# Building a Nanobody Interface on a Response Regulator, One Variant at a Time

A negatively charged glutamate in a strand, with valine and tyrosine close by in the chain, is the most distinctive feature of this binding site. The target is a response regulator transcription factor from Lactobacillaceae, possibly one domain of it. The binder is a nanobody. Every structure and every binding outcome here comes from computation, not from an experiment.

Target sequence: MKKVFQIMIVDDHPLIIDGLVHMFDTEADFEVVYTAEKSQDGLDFLAKNASIDLIIFDFRIPDMNGYDFAVQLGNLNYNGQAVLLTMVDDSSLLKKMNNIGISNIIFKSESMDKILSDIKEITYHNEAQFRSSISHNDNQFLTETEKIILTRISQGHHISLIALEMNMSSRSVKYRLTGIYSKLGALNRSQAIALAIKKQIIKL

Starting nanobody sequence: QVQLQESGGGLVQPGGSLRLSCAASGTTFRENAMGWYRQAPGKERELVASIYADGRIYYAESVEGRFTISRDNVKNTLYLQMNSLKPEDTAMYYCRDRLTKSWGQGTQVTVSS

Backbone model:
């Protein structure tokens, strides 16, 4: 039996919700089962329903921002995927979210086709892995994939080449790099490489 | 233990109308996202229309303006009003409760001159 992934969407912009639902309505593998314009409504739904595979949420929601929402997902022991859908590439915001275990970030400025492609990558490659580190408790080691990506970056390889070699999109490589930086406590590429060499996680 | 039973299908001429019903039991019907799906011979099942607890309604482009989804939370019944029917609307129509992942047994709609 082919699995149909159940999705909840939390965003205070009705047109964003409408666009995402329309996008998923053409996809047999995905079903939107709940939409909410308030973070608390999403949390209340989750408290009653354990079968949500993917949550797509916005950072700027007036009743409870995306940071506090993500913390509450951990408090509910949510074990599915969580994806931040955000308007801007703000490095301080991205670092803040990564520190509590949100490494799946998609930009609203992308086309709907690209957003869908990124969600499929997140869902299919990570379906068995919920980031229990929303409370930030599992970042002590890089995975083998993460080590390979960081090693290639340290050798000067372009992200597009790494993506081709690893059979993934360039955006997926970028998101994995953000997670790598969070695990290492690094603010940028150069610091991540330096810390990884210092900790003997990679070698040159 | 969710049970969904469709009715109201049948044979109709092009341009005709039908109203499908889906009676639901064993569920908290009013809180669940519900949908109508259809499957034509040799094709995959496709979404026709969906309705959410907050009142949002979505239609497939091929039926927008011709079909109307609604629900009666007192009778726990989902409806699909189908107007201006075309031969391409011929299919088995299924009710789905998306939260419980439940399907009805389907009702046949045949549009033929």
């Amino acid at each position: 039996m082919k699995k149909v992934f159940q999705i909840m969407i939390v965003d205070d912009h009705p047109l964003i919700i409408d666009g995402l639902v329309h996008m998923f309505d053409t996809e047999a593998d995905f079903e939107v089962v709940y939409t909410a314009e308030k973070s608390q409504d999403g949390l209340d739904f989750l408290a009653k329903n354990a079968s949500i595979d993917l949550i797509i949420f916005d950072f700027r929601i007036p009743d409870m921002n995306g940071y506090d929402f993500a913390v509450q997902l951990g408090n509910l022991n949510y074990n599915g995927q969580a994806v931040l859908l955000t308007m801007v590439d703000d490095s301080s915001l991205l670092k803040k979210m990564n520190n509590i275990g949100i490494s799946n970030i998609i930009f609203k400025s992308e086309s709907m086709d690209k957003i869908l492609s990124d969600i499929k990558e997140i869902t299919y490659h990570n379906e068995a892995q919920f980031r229990s580190s929303i409370s930030h408790n599992d970042n002590q080691f890089l995975t083998e994939t993460e080590k390979i990506i960081l090693t290639r970056i340290s050798q000067g390889h372009h992200i597009s080449l790494i993506a081709l070699e690893m059979n993934m999109s360039s955006r997926s490589v970028k998101y994995r790099l953000t997670g790598i930086y969070s695990k290492l406590g690094a603010l940028n590429r150069s610091q991540a490489i330096a810390l990884a060499i210092k900790k003997q996680i990679i070698k040159l | 233990q969710v049970q969904l039973q469709e009715s109201g299908g049948g044979l109709v001429q092009p341009g005709g109308s039908l109203r499908l019903s889906c009676a639901a039991s064993g569920t908290t019907f009013r809180e669940n996202a519900m949908g109508w799906y259809r499957q034509a011979p040799g094709k995959e099942r496709e979404l026709v229309a969906s309705i959410y607890a907050d009142g949002r309604i979505y239609y497939a482009e091929s039926v927008e303006g011709r079909f109307t989804i609604s629900r009666d939370n007192v009778k726990n019944t989902l409806y699909l009003q189908m107007n201006s029917l075309k031969p391409e609307d011929t299919a088995m129509y299924y009710c789905r409760d998306r939260l419980t992942k439940s399907w009805g047994q389907g009702t046949q709609v045949t549009v033929s001159s």

Residues are counted sequentially along each chain as shown, not by an antibody numbering scheme. The distinctive glutamate is target Glu31. Nearby acids Asp18, Asp25 and Glu37 add negative charge, while Val21, Val32 and Val33 offer greasy surface. In the starting model, binder Arg56, Arg96 and Arg98 form salt bridges with the acids, and Tyr52 and Tyr58 pack against the valines. Each variant below changes the best design so far.

## 1. p.Tyr52Lys + p.Tyr58Lys

Both edits fall in CDR2. Tyr52 packs on target Val21, Val32 and Thr35 and hydrogen-bonds to the backbone of Val32. Tyr58 packs on Asp18 and Val21 and hydrogen-bonds to Asp18. The variant is predicted to diminish binding severely, so the starting design stays in place. No reliable pose emerges for either lysine. A likely reason is that a charged chain suits the greasy surface under residue 52 poorly, though the two edits are not separated.

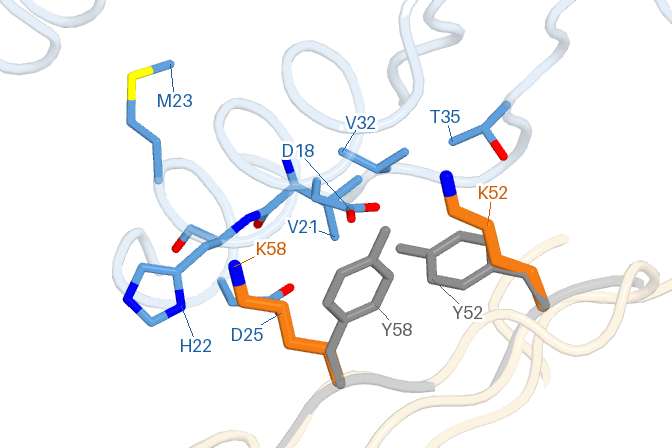
Old side chains in gray and the new p.Tyr52Lys and p.Tyr58Lys in orange, laid onto the earlier pose, with target Val21, Asp25 and Val32 in blue. These views use one predicted model apiece and draw its polar contacts as dashes; the discussion ignores those that don't recur across predictions.

## 2. p.Tyr52Phe + p.Arg56Trp + p.Leu99Thr

Tyr52 has the contacts just described. Arg56, also in CDR2, packs on target Ile17 and forms salt bridges with Asp18 and Glu37. Leu99, in CDR3, packs on Phe45 and Asn49. This variant ranks far lower in silico, and the best design so far is unchanged. The model gives no trustworthy placement for the new residues. Tryptophan cannot replace arginine's positive charge beside two acids, which may contribute, but the blame cannot be divided among three edits.

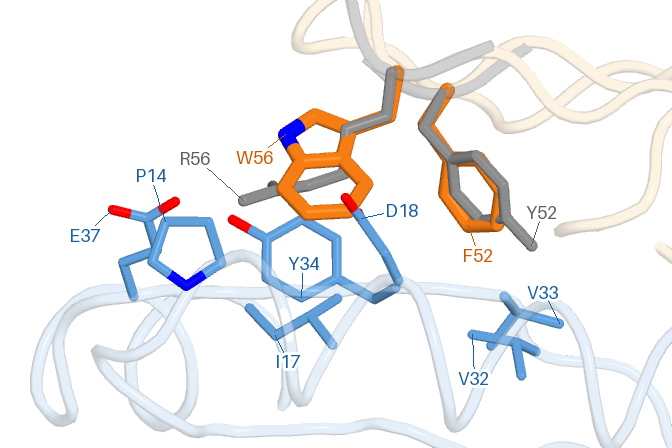
p.Tyr52Phe and p.Arg56Trp laid onto the earlier pose, near target Ile17, Asp18, Val32 and Glu37.

## 3. p.Tyr52Trp

Here Tyr52 changes alone, putting at stake its packing on target Val21, Val32 and Thr35 and its hydrogen bond to the Val32 backbone. A large loss of binding is predicted, and the edit is not kept. Trp52 has no dependable modelled pose. Its greater bulk is a plausible cause: the side chain remains aromatic but needs more room.

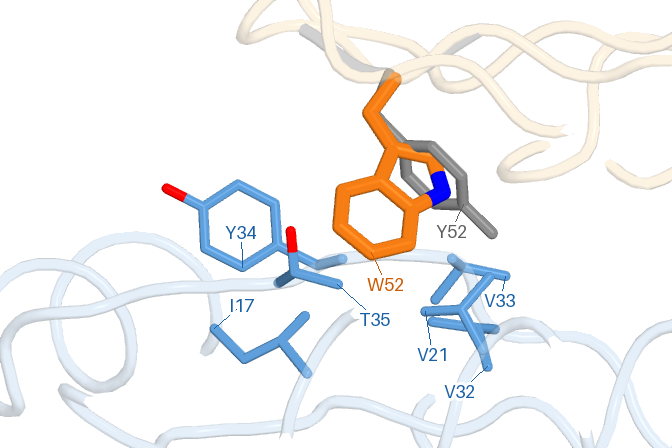
p.Tyr52Trp laid onto the earlier pose, near target Val21, Val32 and Thr35.

## 4. p.Arg96Asn

Arg96 sits in CDR3, where it packs on target Glu31 and forms a salt bridge with it. The asparagine variant underperforms by a wide margin in silico, so Arg96 remains. No clear pose is predicted for Asn96. Asparagine is polar but uncharged, so the likely cost is the lost charge pairing with Glu31.

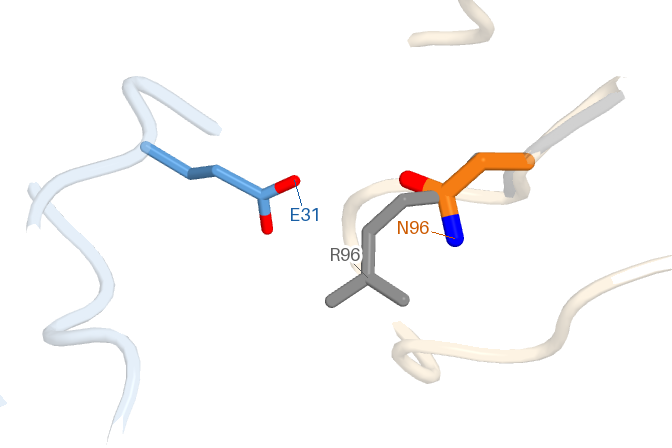
p.Arg96Asn laid onto the earlier pose, beside target Glu31.

## 5. p.Asp54His + p.Arg96Lys + p.Leu99Tyr

Asp54, in CDR2, hydrogen-bonds to target Thr35. Arg96 pairs with Glu31, and Leu99 packs on Phe45 and Asn49. Together the edits are predicted to destabilize the complex strongly, and none is carried forward. The model finds no convincing position for any of them. Lysine keeps the positive charge at 96, so charge alone does not explain the result, and the three effects stay entangled.

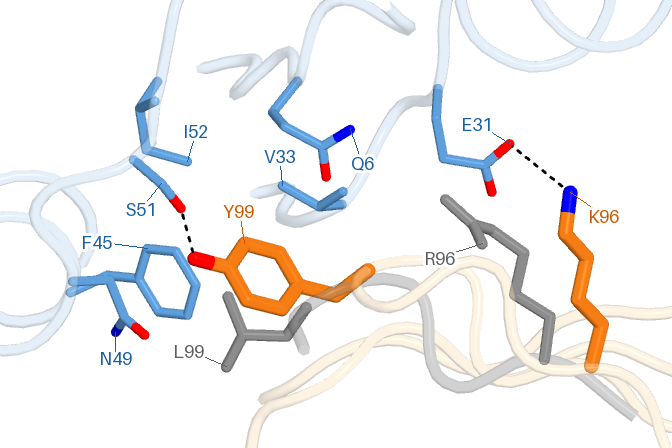
p.Leu99Tyr and p.Arg96Lys near target Glu31, Phe45 and Asn49.

## 6. p.Ser50Gly

Ser50 lies in CDR2 and makes only slight contact with target Asp25. Even so, the variant falls far down the predicted ranking, and serine is retained. Gly50 has no well-defined pose. So small a contact does not explain so large a loss; glycine's extra backbone flexibility is one possibility.

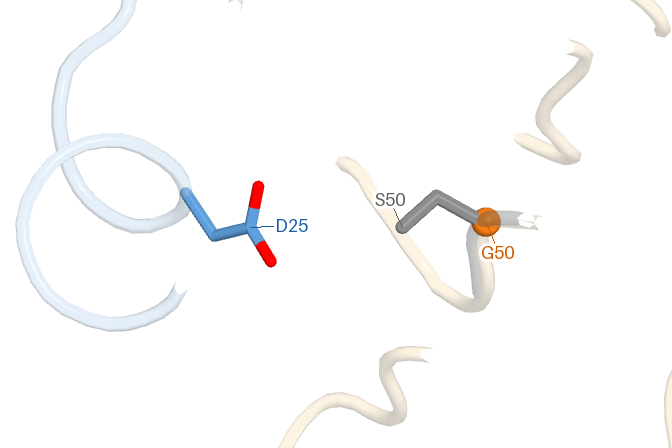
p.Ser50Gly laid onto the earlier pose, beside target Asp25.

## 7. p.Ala33Trp + p.Tyr52Val + p.Arg98Lys

Ala33, in CDR1, packs on target Val33. Tyr52 covers Val21, Val32 and Thr35. Arg98, in CDR3, forms a salt bridge with Asp25, packs on Glu31 and hydrogen-bonds to the backbone of Val32, while its own backbone hydrogen-bonds to Gln6. The predicted loss is large, and the best design so far stands. None of the new residues settles into a credible pose. Tryptophan is far bulkier than alanine and may not fit, but no single edit can be held responsible.

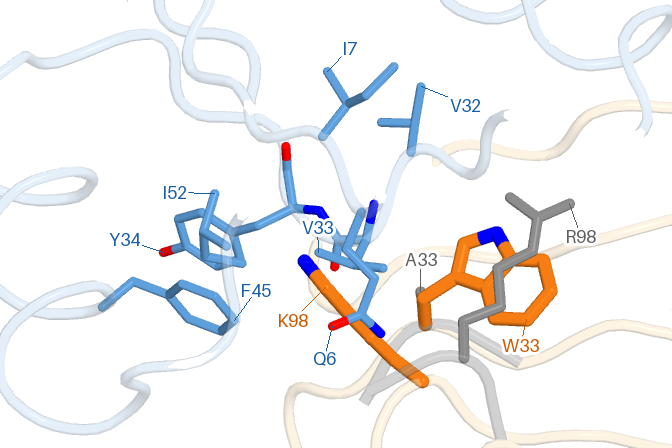
p.Arg98Lys and p.Ala33Trp laid onto the earlier pose, near target Gln6, Val32 and Val33.

## 8. p.Asp54Glu

Asp54 hydrogen-bonds to target Thr35. Glutamate carries the same charge on a longer chain. This edit is predicted to boost binding, and the variant becomes the best design so far. Glu54 keeps the hydrogen bond and also packs on Thr35, probably because of its extra length.

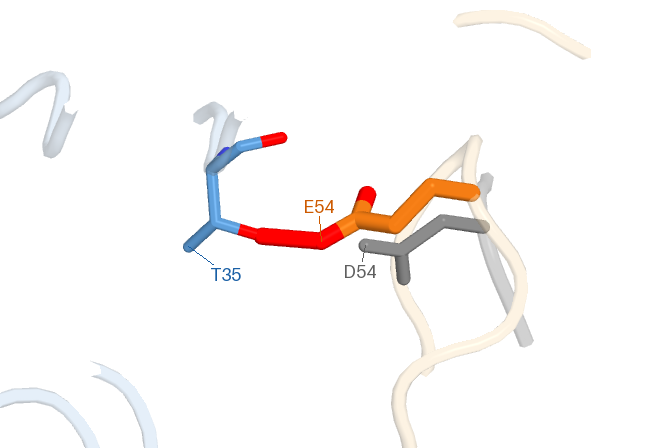
p.Asp54Glu beside target Thr35.

## 9. p.Tyr52Val + p.Tyr58Leu + p.Lys101Arg

In the updated design, Tyr52 still packs on target Val21, Val32 and Thr35, Tyr58 packs on Val21 and His22, and Lys101, in CDR3, packs on Gln6. The variant is predicted to weaken binding greatly, leaving the Glu54 design in place. No firm pose is available for the replacements. Valine and leucine are smaller than tyrosine and may leave surface uncovered, though the effects cannot be told apart.

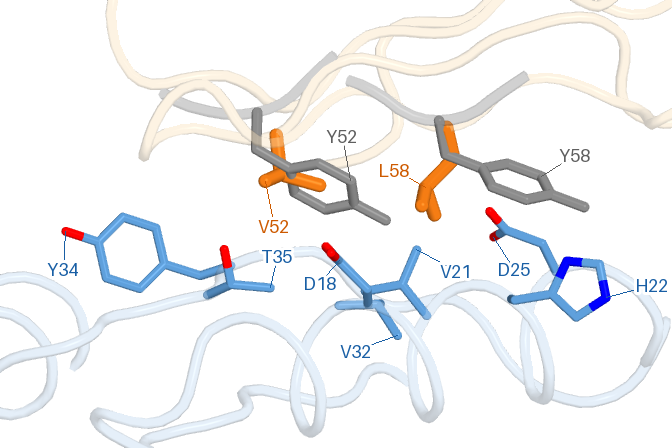
p.Tyr52Val and p.Tyr58Leu laid onto the earlier pose, near target Val21, His22 and Val32.

## 10. p.Ala33Phe + p.Tyr58Gln

Ala33 packs on target Val33; Tyr58 packs on Val21 and His22. In silico, this pair ranks far below the best design so far, which is kept. Neither new side chain is placed with confidence. Phenylalanine's added bulk at 33 could be the trouble, but the glutamine edit is equally open to suspicion.

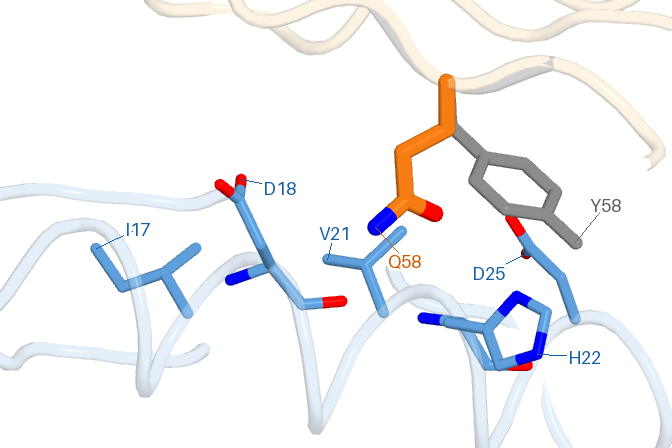
p.Tyr58Gln laid onto the earlier pose, near target Val21, His22 and Asp25.

## 11. p.Tyr58Arg

Tyr58 again starts from packing on target Val21 and His22. With arginine alone at this position, the variant outperforms its parent in silico and replaces it. Arg58 keeps both packing contacts and adds a hydrogen bond to His22 and a salt bridge with Asp25. Binder Ala53 also gains packing on Tyr34. In exchange, Arg98 loses its salt bridge with Asp25, and Tyr52 its hydrogen bond to the Val32 backbone. Positive charge near Asp25 plausibly helps.

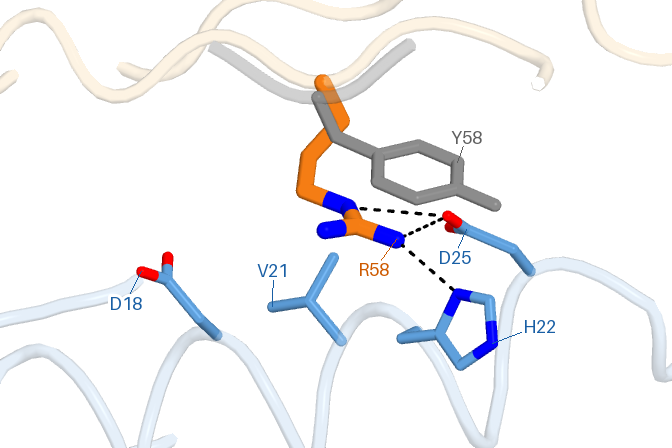
p.Tyr58Arg near target Val21, His22 and Asp25.

## 12. p.Tyr52Leu + p.Ala53Pro + p.Lys101Gln

Tyr52 packs on target Val21, Val32 and Thr35, Ala53 on Tyr34, and Lys101 on Gln6. A gain in binding is predicted, and all three edits are carried forward. Leu52 packs only on Val32, Pro53 still packs on Tyr34, and Gln101 hydrogen-bonds to the backbone of Val4. Elsewhere, Glu54 gains packing on Tyr34 and a hydrogen bond to the Thr35 backbone. Arg56 swaps its Glu37 salt bridge for a hydrogen bond to Thr35. Leucine itself touches less than tyrosine did, so the benefit may lie in these other contacts; the edits are not isolated.

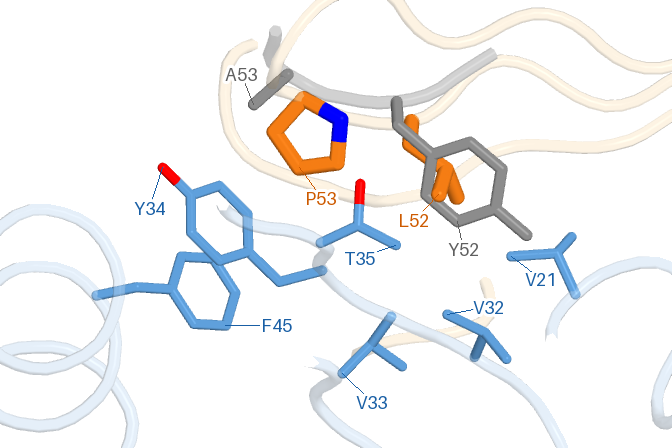
p.Tyr52Leu and p.Ala53Pro near target Val32, Tyr34 and Thr35.

## 13. p.Leu52Pro

Leu52 packs on target Val32. Replacing it with proline is predicted to destabilize the complex badly, so leucine stays. Pro52 lacks a reliable pose. Its smaller, more rigid side chain probably cannot stand in for leucine against Val32.

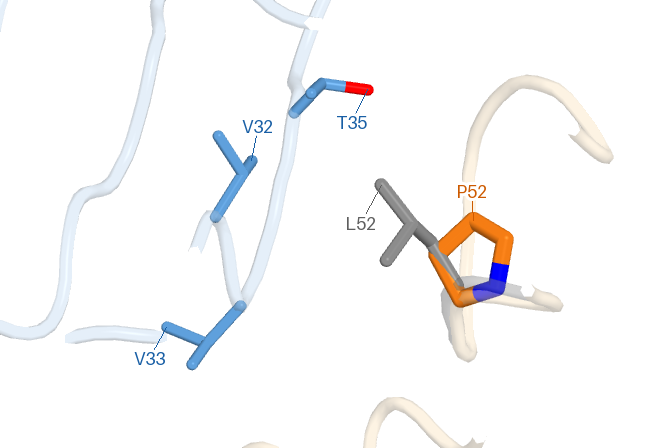
p.Leu52Pro laid onto the earlier pose, near target Val32 and Thr35.

## 14. p.Phe29Val + p.Arg58Thr

Phe29, in CDR1, has no steady contact with the target. Arg58 packs on Val21 and His22, hydrogen-bonds to His22 and forms a salt bridge with Asp25. The variant ranks higher in silico and becomes the best design so far. Val29 remains without steady contact, while Thr58 keeps only a hydrogen bond to Asp25. Arg98 recovers its salt bridge with Asp25, perhaps because a second arginine no longer competes for that acid. How much each edit contributes is unknown.

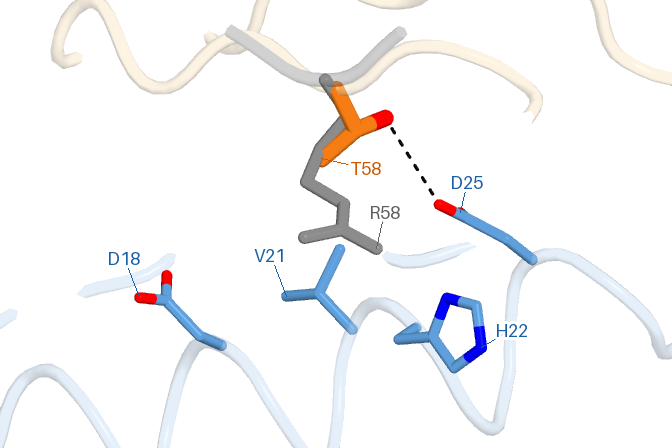
p.Arg58Thr near target Val21, His22 and Asp25.

## 15. p.Leu99Asn

Leu99 now packs on target Val33, Phe45 and Asn49, and its backbone hydrogen-bonds to Gln6. With asparagine, predicted binding is essentially unchanged, and the best design so far keeps leucine. Asn99 retains the backbone hydrogen bond and the Val33 packing but loses contact with Phe45 and Asn49. Those two contacts therefore seem to matter little in the prediction.

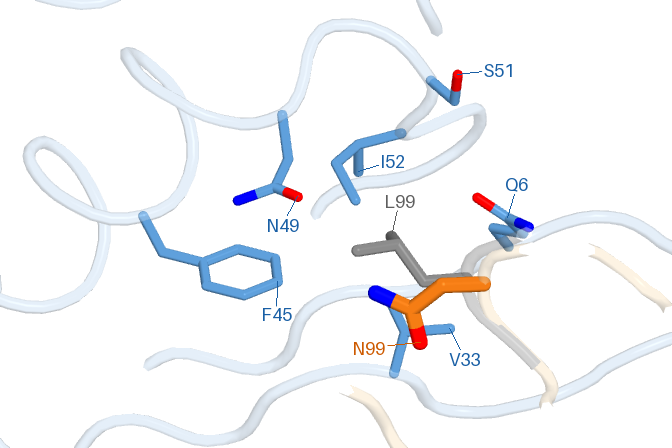
p.Leu99Asn near target Gln6, Val33, Phe45 and Asn49.

## 16. p.Thr58His + p.Arg98Tyr + p.Leu99Lys

Thr58 hydrogen-bonds to target Asp25. Arg98 forms salt bridges with Asp25 and Glu31, packs on Glu31 and hydrogen-bonds to the Val32 backbone. Leu99 packs on Val33, Phe45 and Asn49; the backbones of 98 and 99 both hydrogen-bond to Gln6. A severe loss is predicted, and all three edits are dropped. The new residues have no settled pose. Tyrosine cannot supply arginine's charge to the two acids, a likely but unisolated factor.

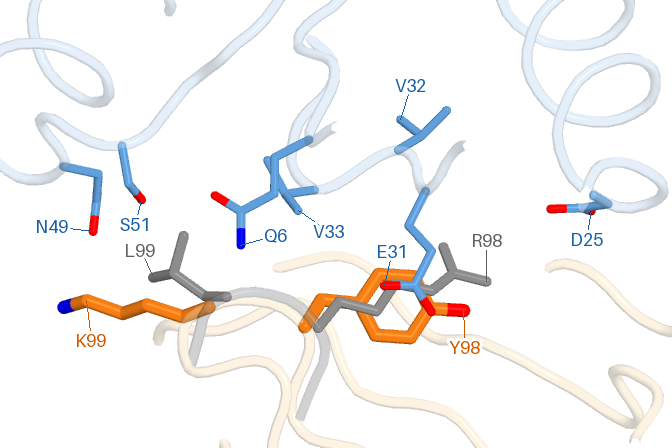
p.Arg98Tyr and p.Leu99Lys laid onto the earlier pose, near target Asp25, Glu31 and Val33.

## 17. p.Glu54Asp + p.Thr58Arg + p.Leu99Asn

Glu54 packs on target Tyr34 and Thr35 and hydrogen-bonds to both the side chain and the backbone of Thr35. Thr58 hydrogen-bonds to Asp25, and Leu99 has the contacts described above. The combination underperforms in silico, a plain rather than drastic drop, and is not adopted. Asp54 keeps one hydrogen bond to Thr35. Arg58 regains its contacts with Val21, His22 and Asp25, but Arg98 loses its salt bridge with Asp25 and Leu52 its packing on Val32. Asn99 behaves as it did alone, so the drop more likely comes from the other two edits.

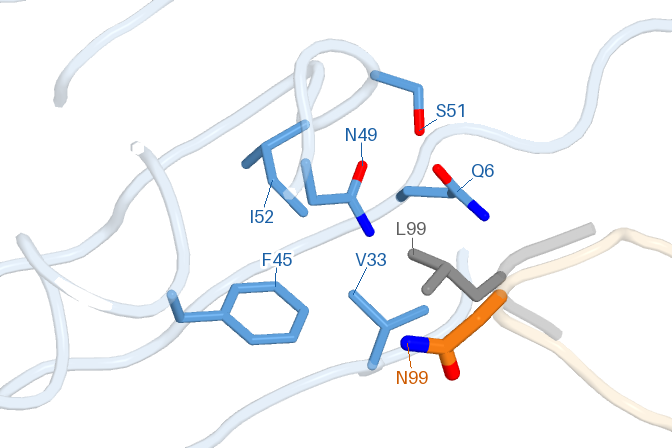
p.Leu99Asn near target Gln6, Val33, Phe45 and Asn49.

## The final design

The overall best is the variant from trial 14. It carries p.Phe29Val, p.Tyr52Leu, p.Ala53Pro, p.Asp54Glu, p.Tyr58Thr and p.Lys101Gln relative to the start, and is predicted to bind far better.

Final nanobody sequence: QVQLQESGGGLVQPGGSLRLSCAASGTTVRENAMGWYRQAPGKERELVASILPEGRITYAESVEGRFTISRDNVKNTLYLQMNSLKPEDTAMYYCRDRLTQSWGQGTQVTVSS

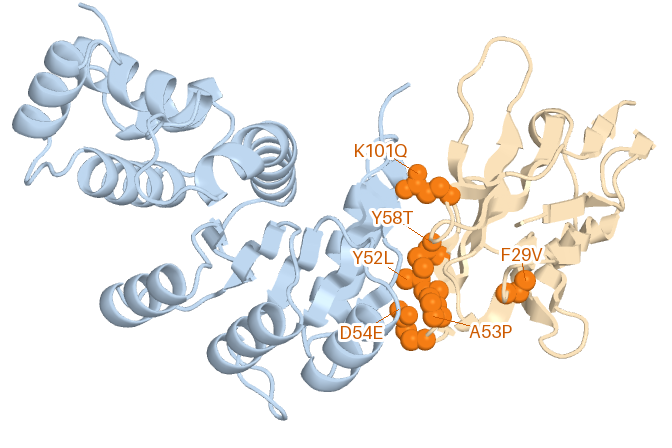
The whole final complex, with the target in pale blue, the binder in pale orange and the side chains that differ from the start as orange spheres.

## What this target wants from a binder

The predictions favor positive charge against the acidic patch. Arg96 faces Glu31, and its loss to asparagine alone is costly. Arg98 serves Asp25 and Glu31, and Arg56 serves Asp18; their replacements fail only in combinations, so the case for them is softer. Position 58 works with arginine, and also with threonine, which leaves Asp25 to Arg98.

Position 54 favors glutamate, whose length and hydrogen bonding suit Thr35. Position 52 accepts leucine against Val32, at least alongside Pro53 and Gln101, while tryptophan and proline each fail there alone. Position 99 tolerates leucine or asparagine.

The predictions advise against glycine at 50, for reasons the contacts leave unclear. Bulky aromatics at 33 are also doubtful, though they were only tried with other edits. Whether any of these designs truly binds remains unknown.